# Nanobody edits against a Thioalkalivibrio TIGR02444 family protein

A tryptophan stands out in the helical site on this target, a TIGR02444 family protein from Thioalkalivibrio, amid nonpolar side chains, glutamates and arginines. All structures and outcomes here were computed, and none was measured.

Target sequence: MPDTRATGDFWSFAETAWNDPALRERLMAWQDHHGADVIRVLFAAWHPGPLAADDLDRLHARARDWSTRATLRIRALRRRLHTPERHALYRALLELELRAEHLGALHLLQECPPPAAAAAPNRRPRADTIGERLARLEPGLPPDERTRGAAELAAIPDPD

Starting nanobody: EVQLLESGGGEVQPGGSLRLSCAASGYTSSYDIMSWYRQAPGKQREWVSTIGESGSTLYAESVKGRFTISRDNAKNTLYLQMSSLRAEDTAVYYCARRPNFGGYGPIDNLEVWGQGTLVTVKP

A model of the two together, with the target as the first chain:
């Protein structure tokens, strides 16, 4: 089980990113137009590292497995019910979808927990690290979108 | 479905304090992000503060150290404690709720707003 501090640190980072309207718009476009998994993107931007290629492959597989079995199915059903007379049901399915996304994040933390102690500062620009992670985790992103988004994600302060 | 009702606004002298409340009714989610915004006459609505599902708080630079956002989940109520009020804090204050994350897109307008409460800080 991931510890409570690591979970809280990731959620604080993700909430900060989601509060930024420009970032939120970009992440939604990535999801809807390029098939990106927003939680996986945010995890890649947040993770204090290191993450080797094998780690990224496990994260990709773990996230895809959960999303195809649960999250994406709930989302598809919810979106088919987007009518005024079914609004209460639509909202209940959104709640279930959000719970599934929350579990997806916990799965990623279990797969690649952050290091327990602060590592030496990474001399590479954070945007390059995020861009390389996204290239492997989100291969559907066009390269120019990935580069610009990685720079925006790098500007989010690290959680304490 | 979800309705938000702000209260606690009024007139106050500079340096004074007010506490705003935002009561929610209808279906709400523990995963909602809750925020305060304000709009002064003739200006665009501006973000004031946000409290996330984790309890983390964020503040606009102009209000840091003077305003405190909080919530009471048992009462389904969001609060904004305002102190050291200044004339430039005069505005209609709005609360808003939206899901944290999720697969919503532009067609899924899930953001809910209250009708606002007026705060006037006398010159």
């Amino acid at each position: 089980m991931p510890d409570t501090r690591a979970t809280g640190d990731f959620w604080s980072f993700a909430e900060t990113a989601w509060n930024d309207p420009a970032l939120r718009e970009r992440l939604m476009a990535w999801q809807d137009h390029h098939g990106a998994d927003v939680i996986r993107v945010l995890f890649a931007a947040w993770h204090p590292g290191p993450l080797a290629a094998d780690d990224l492959d496990r994260l990709h597989a773990r996230a895809r497995d959960w999303s195809t079995r649960a999250t994406l199915r709930i989302r598809a059903l919810r979106r088919r019910l987007h009518t005024p007379e079914r609004h209460a049901l639509y909202r209940a399915l959104l709640e279930l979808e959000l719970r599934a996304e929350h579990l997806g994040a916990l799965h990623l933390l279990q797969e690649c927990p952050p290091p327990a102690a602060a590592a030496a500062p990474n001399r590479r620009p954070r945007a390059d690290t995020i861009g390389e992670r996204l290239a492997r985790l989100e291969p559907g992103l066009p390269p120019d979108e990935r580069t610009r988004g990685a720079a925006e994600l790098a500007a989010i302060p690290d959680p304490d | 479905e979800v309705q938000l009702l702000e209260s606690g606004g009024g007139e106050v002298q500079p340096g004074g304090s007010l506490r705003l409340s935002c009561a929610a009714s209808g279906y709400t989610s523990s995963y909602d992000i809750m925020s305060w915004y304000r709009q002064a006459p003739g200006k665009q609505r501006e973000w004031v503060s946000t409290i996330g599902e984790s309890g983390s708080t964020l503040y606009a630079e102009s209000v840091k150290g003077r305003f405190t956002i909080s919530r009471d989940n048992a009462k389904n109520t969001l609060y904004l404690q305002m102190s050291s009020l200044r004339a430039e804090d005069t505005a209609v204050y709005y609360c808003a709720r939206r899901p944290n994350f999720g697969g919503y897109g532009p067609i899924d307008n899930l953001e809910v707003w209250g009708q606002g409460t007026l705060v006037t800080v006398k010159p």

Numbering runs sequentially along each chain, without an antibody scheme. At the start, binder CDR3 residues P99, F101 and Y104 met that tryptophan, target W18. CDR1 lay against target E95, and CDR2 against target E15 and N19.

## D108->L

Binder D108, in CDR3, formed salt bridges with target R78 and R79 and a hydrogen bond with Y90. Against D108->L, the starting design was predicted to remain the better binder. The variant could not be placed reliably; in this loop, leucine probably offered too little to replace those polar bonds.

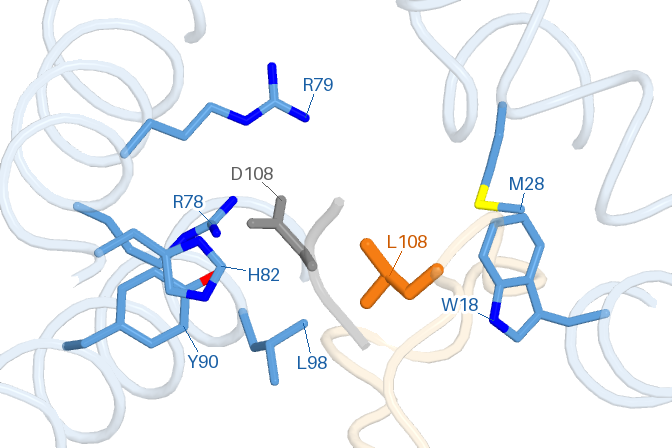
D108->L laid onto the earlier pose, with the old side chain gray, the new one orange, and target residues including R78, R79 and Y90 blue. Throughout, dashed lines are the polar contacts of just the one model drawn; some don't hold up in repeat predictions, and the text doesn't count them.

## Y104->V

Binder Y104, in CDR3, rested against target W18 and M28. Y104->V made predicted binding superior to the running best and was carried forward. Valine only grazed those residues and target L94, while binder W47 reached target N19 and binder R98 hydrogen-bonded to the target's W18 backbone. Less bulk may have let these neighbours settle closer.

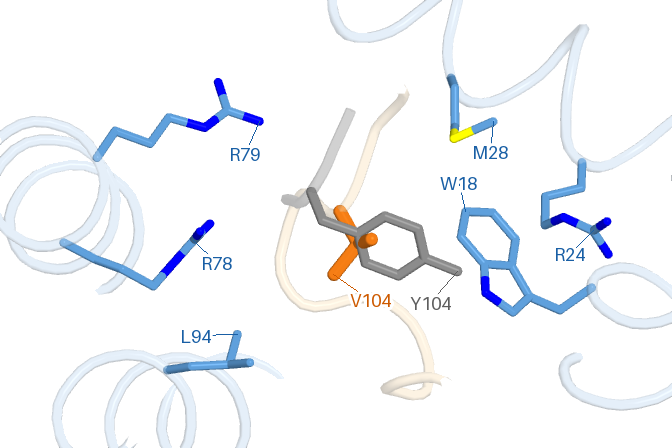
Y104->V with target W18, M28 and L94.

## Y27->F and E53->F

Binder Y27, in CDR1, leaned on target R91. Binder E53, in CDR2, hydrogen-bonded to target H102 and, through its backbone, to E15. The pair registered as a large predicted regression from the running best. No dependable pose emerged, and this variant alone could not apportion the blame.

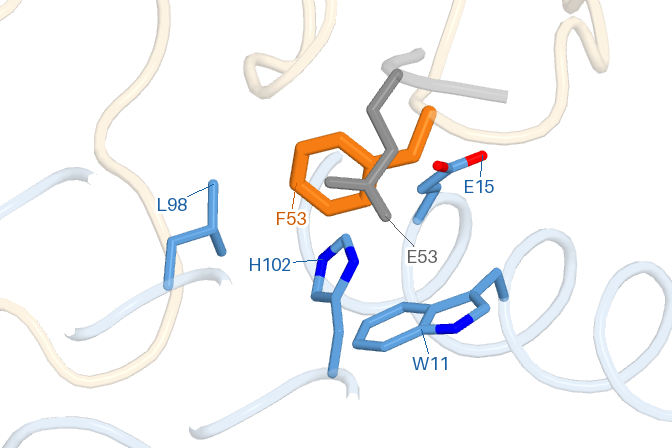
E53->F with target W11, E15, L98 and H102.

## N100->K

Binder N100, in CDR3, lightly contacted target W11, E15, W18, L98 and E101. N100->K was computed to be a severe impairment. Its placement was uncertain, but a long, charged side chain may not fit this partly nonpolar spot.

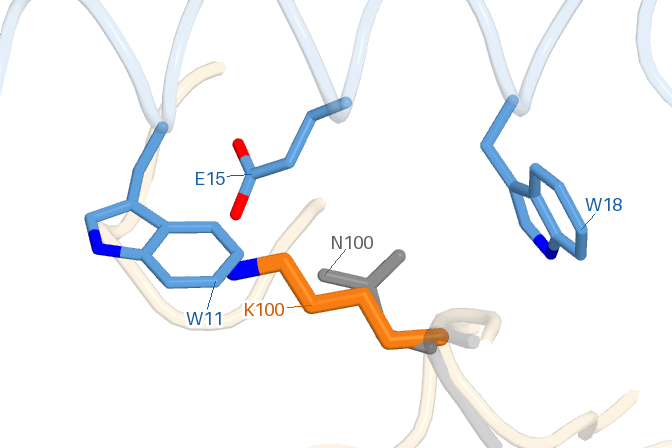
N100->K with target W11, E15 and W18.

## G52->R

Binder G52, in CDR2, just brushed target E15. The G52->R variant's modelled binding was judged far worse than the running best's. It had no convincing pose, suggesting that limited room outweighed any attraction to the glutamate.

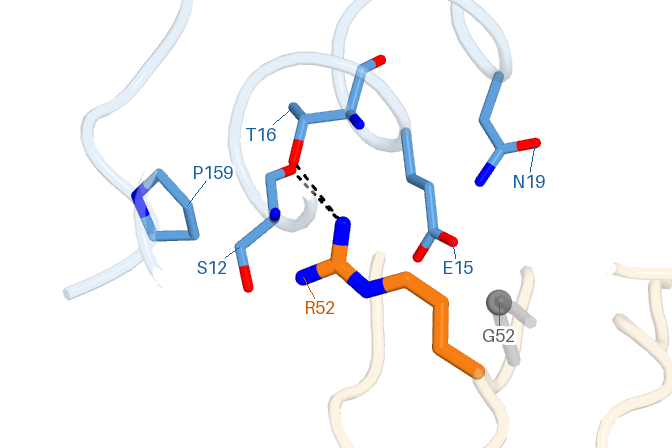
G52->R with target S12, E15, T16 and N19.

## E53->F

Binder E53 contacted target H102 but held its negative charge near target E15. The bottom line on E53->F alone was improved predicted binding, and it was kept. The ring lay against target W11 and H102, and the backbone bond to E15 survived. Binder E1 gained contact with target H87, while binder R98 lost its bond to target W18. Aromatic packing and relief of repulsion probably helped, which implicates Y27->F, alone or in combination, in the earlier pair's loss.

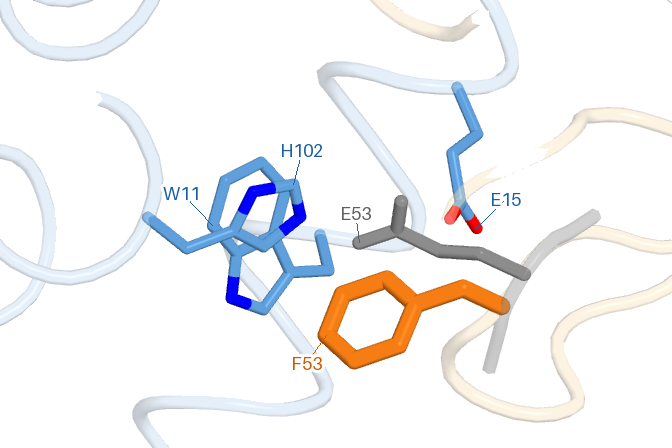
E53->F with target W11, E15 and H102.

## G103->Y

The backbone of binder G103, in CDR3, hydrogen-bonded to target R78, R79 and E97. The running best was expected to bind better than G103->Y. Tyrosine's backbone bonded to target Q31 instead, and binder E1 and V104 lost target H87 and L94, respectively. The large ring probably displaced the loop.

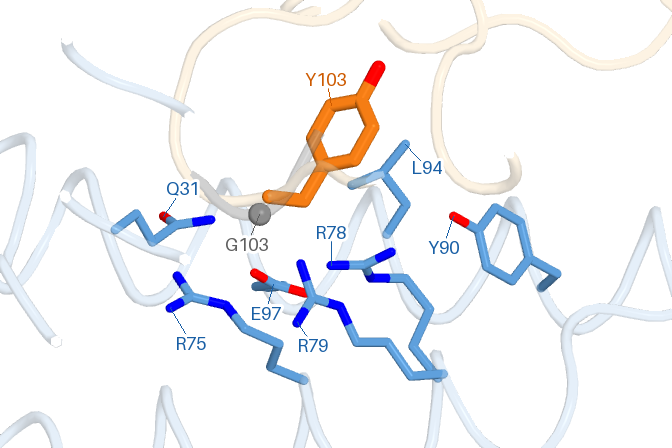
G103->Y with target Q31, R78, R79 and E97.

## G103->I

G103->I replaced the same glycine beside target R78, R79 and E97. It made the modelled binder far inferior to the running best. No trustworthy pose resulted; a bulky hydrocarbon presumably suited these charged surroundings poorly.

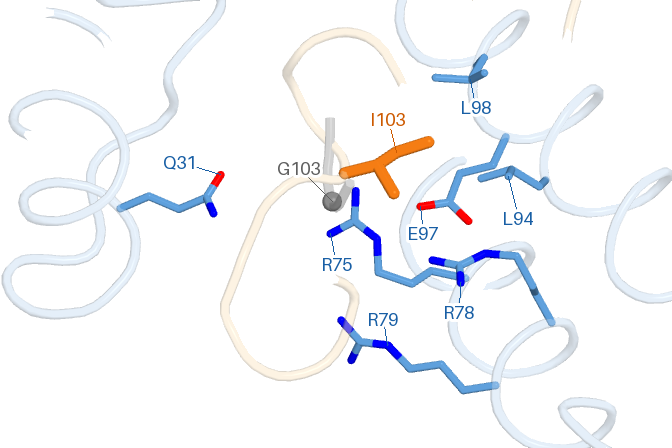
G103->I with target R75, R78, R79 and E97.

## D108->W

Binder D108 still held target R78, R79 and Y90. D108->W came in as a steep predicted regression. Its position was unresolved, but it probably sacrificed the salt bridges without finding room for its ring.

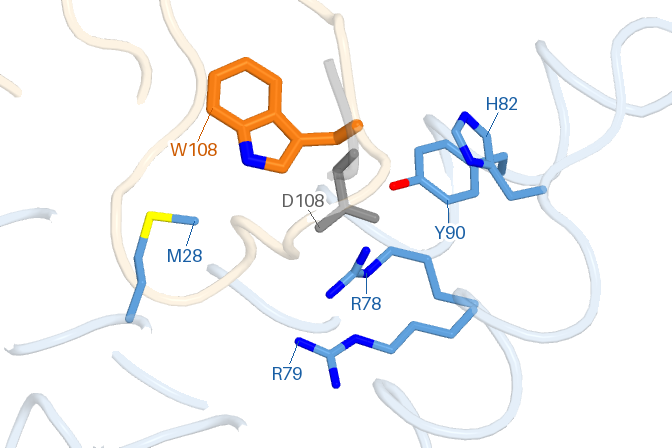
D108->W with target R78, R79, H82 and Y90.

## I33->D and I107->V

Binder I33, in CDR1, sat against target W18, while binder I107, in CDR3, grazed target H82. Together, the edits gave a large predicted impairment. Valine kept the light contact; aspartate left target W18, bonded to N19 and approached E15. Lost packing and charge repulsion are plausible causes, although neither edit was isolated.

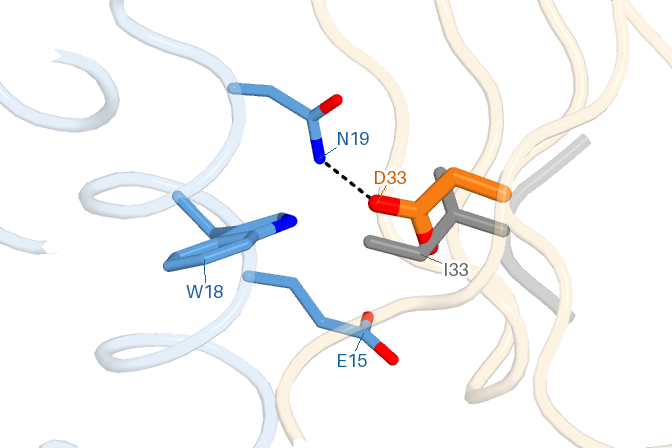
I33->D with target E15, W18 and N19.

## R98->L

Binder R98, in CDR3, pressed against target R24, another positive residue. The R98->L variant's computed binding was judged far better, and it became the running best. Leucine only skimmed target W18, N19 and R24. Binder P99 moved from target L94 to R24 and M28, binder N100 settled against target L98, and binder G103 released target R78 and R79. Removing the repulsion probably let CDR3 reseat.

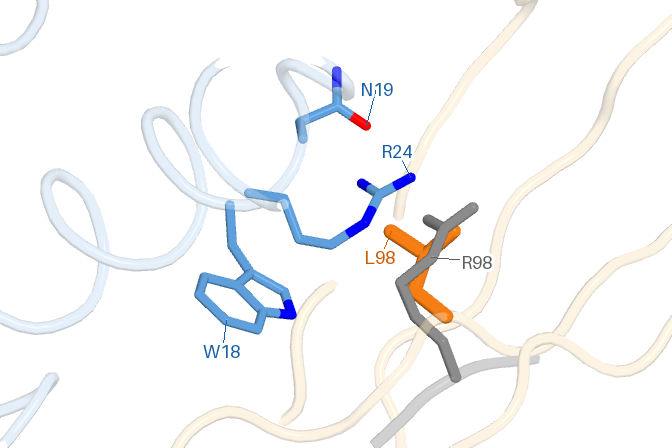
R98->L with target W18, N19 and R24, the old binder laid onto the new pose.

## G103->T

Binder G103 now made backbone hydrogen bonds to target Q31, R75 and E101. On balance, G103->T left predicted binding about the same, so glycine stayed. Threonine touched Q31 and bonded to R75 and E101 through both backbone and side chain, while binder V104's backbone bonded to target R78. These gains may only have offset the cost of accommodating a small polar side chain.

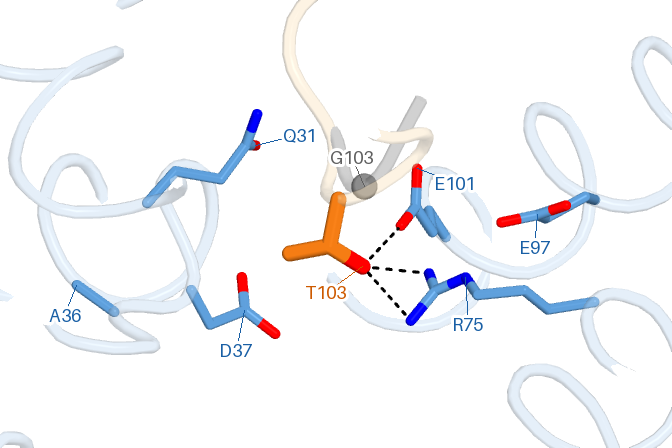
G103->T with target Q31, R75 and E101.

## G52->K

Binder G52 remained in faint contact with target E15. Against G52->K, the running best was predicted to be much the better binder. Like arginine, lysine yielded no reliable pose, suggesting a need for glycine's size or backbone flexibility.

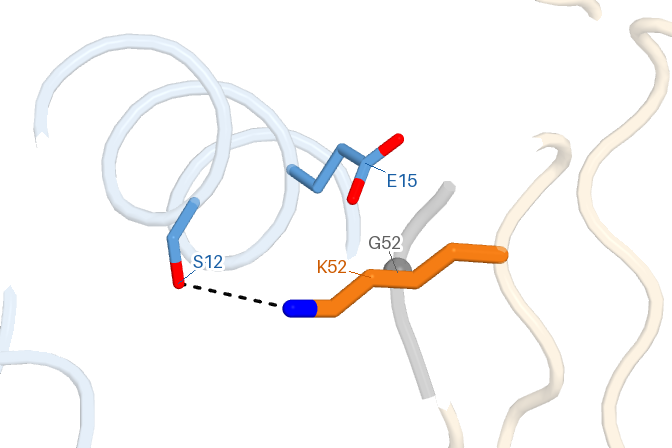
G52->K with target S12 and E15.

## P99->M

Binder P99 lay against target R24 and M28, its backbone bonded to W18. P99->M made expected binding far inferior to the running best. Methionine kept that bond but shifted to target L94. Binder L98 and L110 picked up target R24 and M28, while binder S56, L58 and G103 lost links to target E15, N19 and Q31, respectively. Proline's rigidity probably organized the loop.

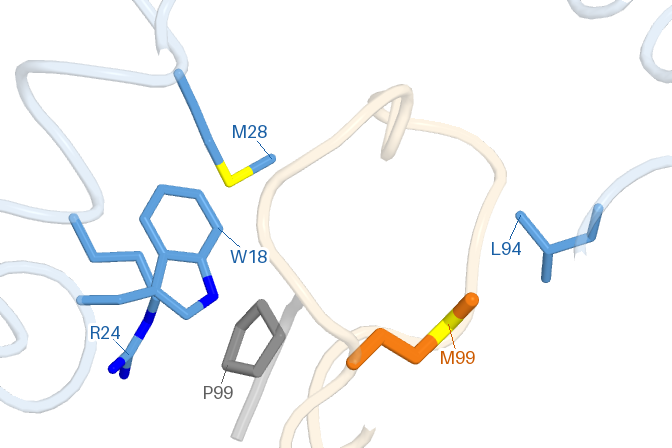
P99->M with target W18, R24, M28 and L94.

## S30->W

Binder S30, in CDR1, hydrogen-bonded to target E95 through both backbone and side chain. S30->W registered as a large computed regression. Tryptophan lay against target R99 instead, binder S29 also lost E95, and binder T50 and S56 lost packing with target N19 and S12. The ring likely disrupted a network that needed a small hydrogen-bond donor.

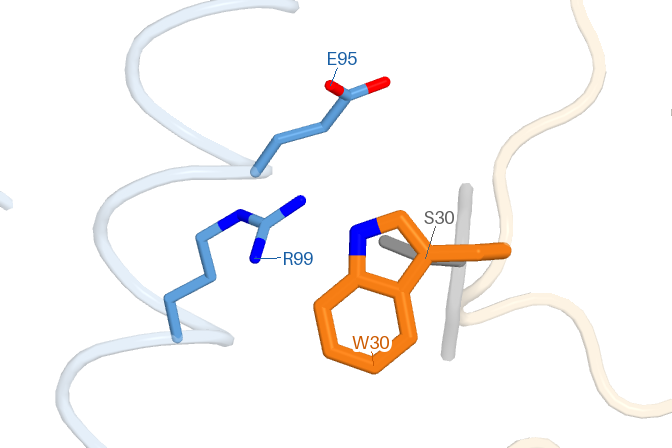
S30->W with target E95 and R99.

## V104->Q and D108->L

Binder V104 contacted target L94 and L98, while binder D108 held target R78 and Y90. The pair was a predicted improvement and was carried forward. Glutamine lay along target R75, and leucine took over target L94 and L98. Binder I107 gained target Y90 and L94, and binder N109 gained target M28; binder W47 lost a bond to target N19, and binder L58 left target T16. Neither edit earns sole credit, but the altered loop may have given leucine a nonpolar seat it lacked earlier.

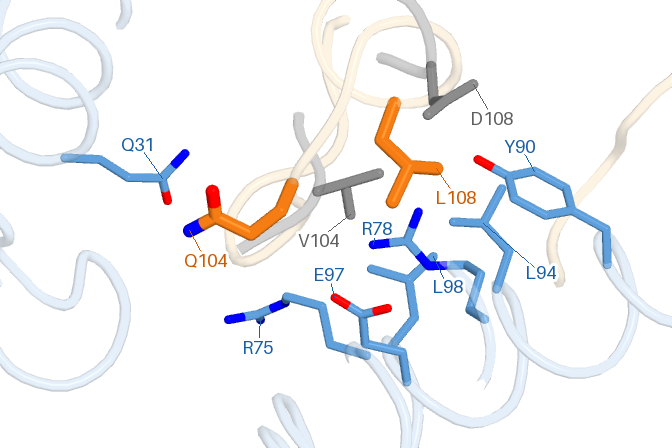
V104->Q and D108->L with target R75, R78, Y90, L94 and L98.

## S56->Y

Binder S56, in CDR2, lightly touched target S12 and E15. The S56->Y variant's predicted binding was judged far worse than the running best's. Without a dependable pose, crowding against that helix is only a guess.

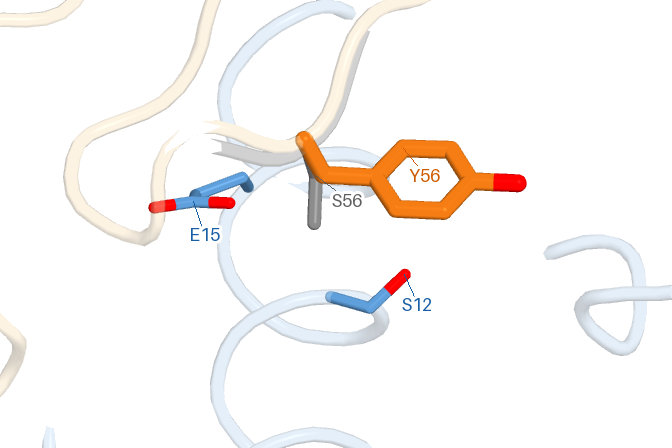
S56->Y laid onto the earlier pose, with target S12 and E15.

## E53->F, R98->L, Y104->Q and D108->L together

The best design overall carried these edits. It had a confidently modelled interface and was predicted to bind far better than the start.

Final sequence: EVQLLESGGGEVQPGGSLRLSCAASGYTSSYDIMSWYRQAPGKQREWVSTIGFSGSTLYAESVKGRFTISRDNAKNTLYLQMSSLRAEDTAVYYCARLPNFGGQGPILNLEVWGQGTLVTVKP

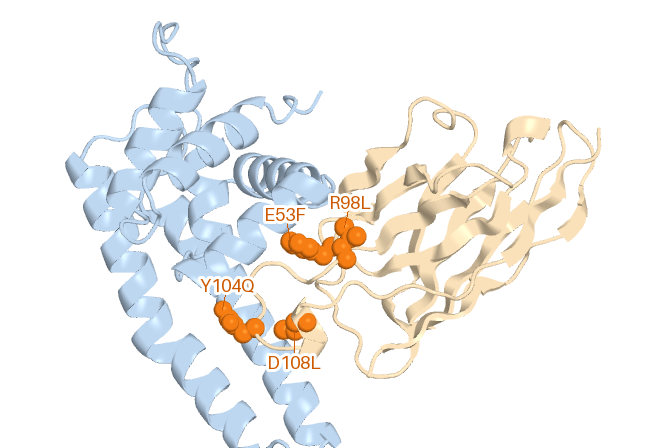
The final complex, with the target pale blue, the binder pale orange and side chains that differ from the start as orange spheres.

## What this target wants

The predictions favor nonpolar cover for target W18, supplied by binder I33, L98, P99 and F101, with F101 also reaching target W11, A14, V38 and I39. They favor an aromatic ring at binder 53 against target W11 and H102. Hydroxyl groups supply polar anchors: binder Y27, S29 and S30 for target E95, binder S54 for target E15, and binder T50 for target N19.

They disfavor like charges beside target E15 and R24, large side chains at binder 30, 52 and 56, lysine at 100, and methionine in place of proline at 99. Binder 103 accommodated glycine or, in a later loop, threonine, whereas tyrosine and isoleucine fared poorly. At binder 108, the predictions depended on context: they favored aspartate against the target's arginines in the starting loop, but leucine against target L94 and L98 in a design that also carried binder L98 and Q104.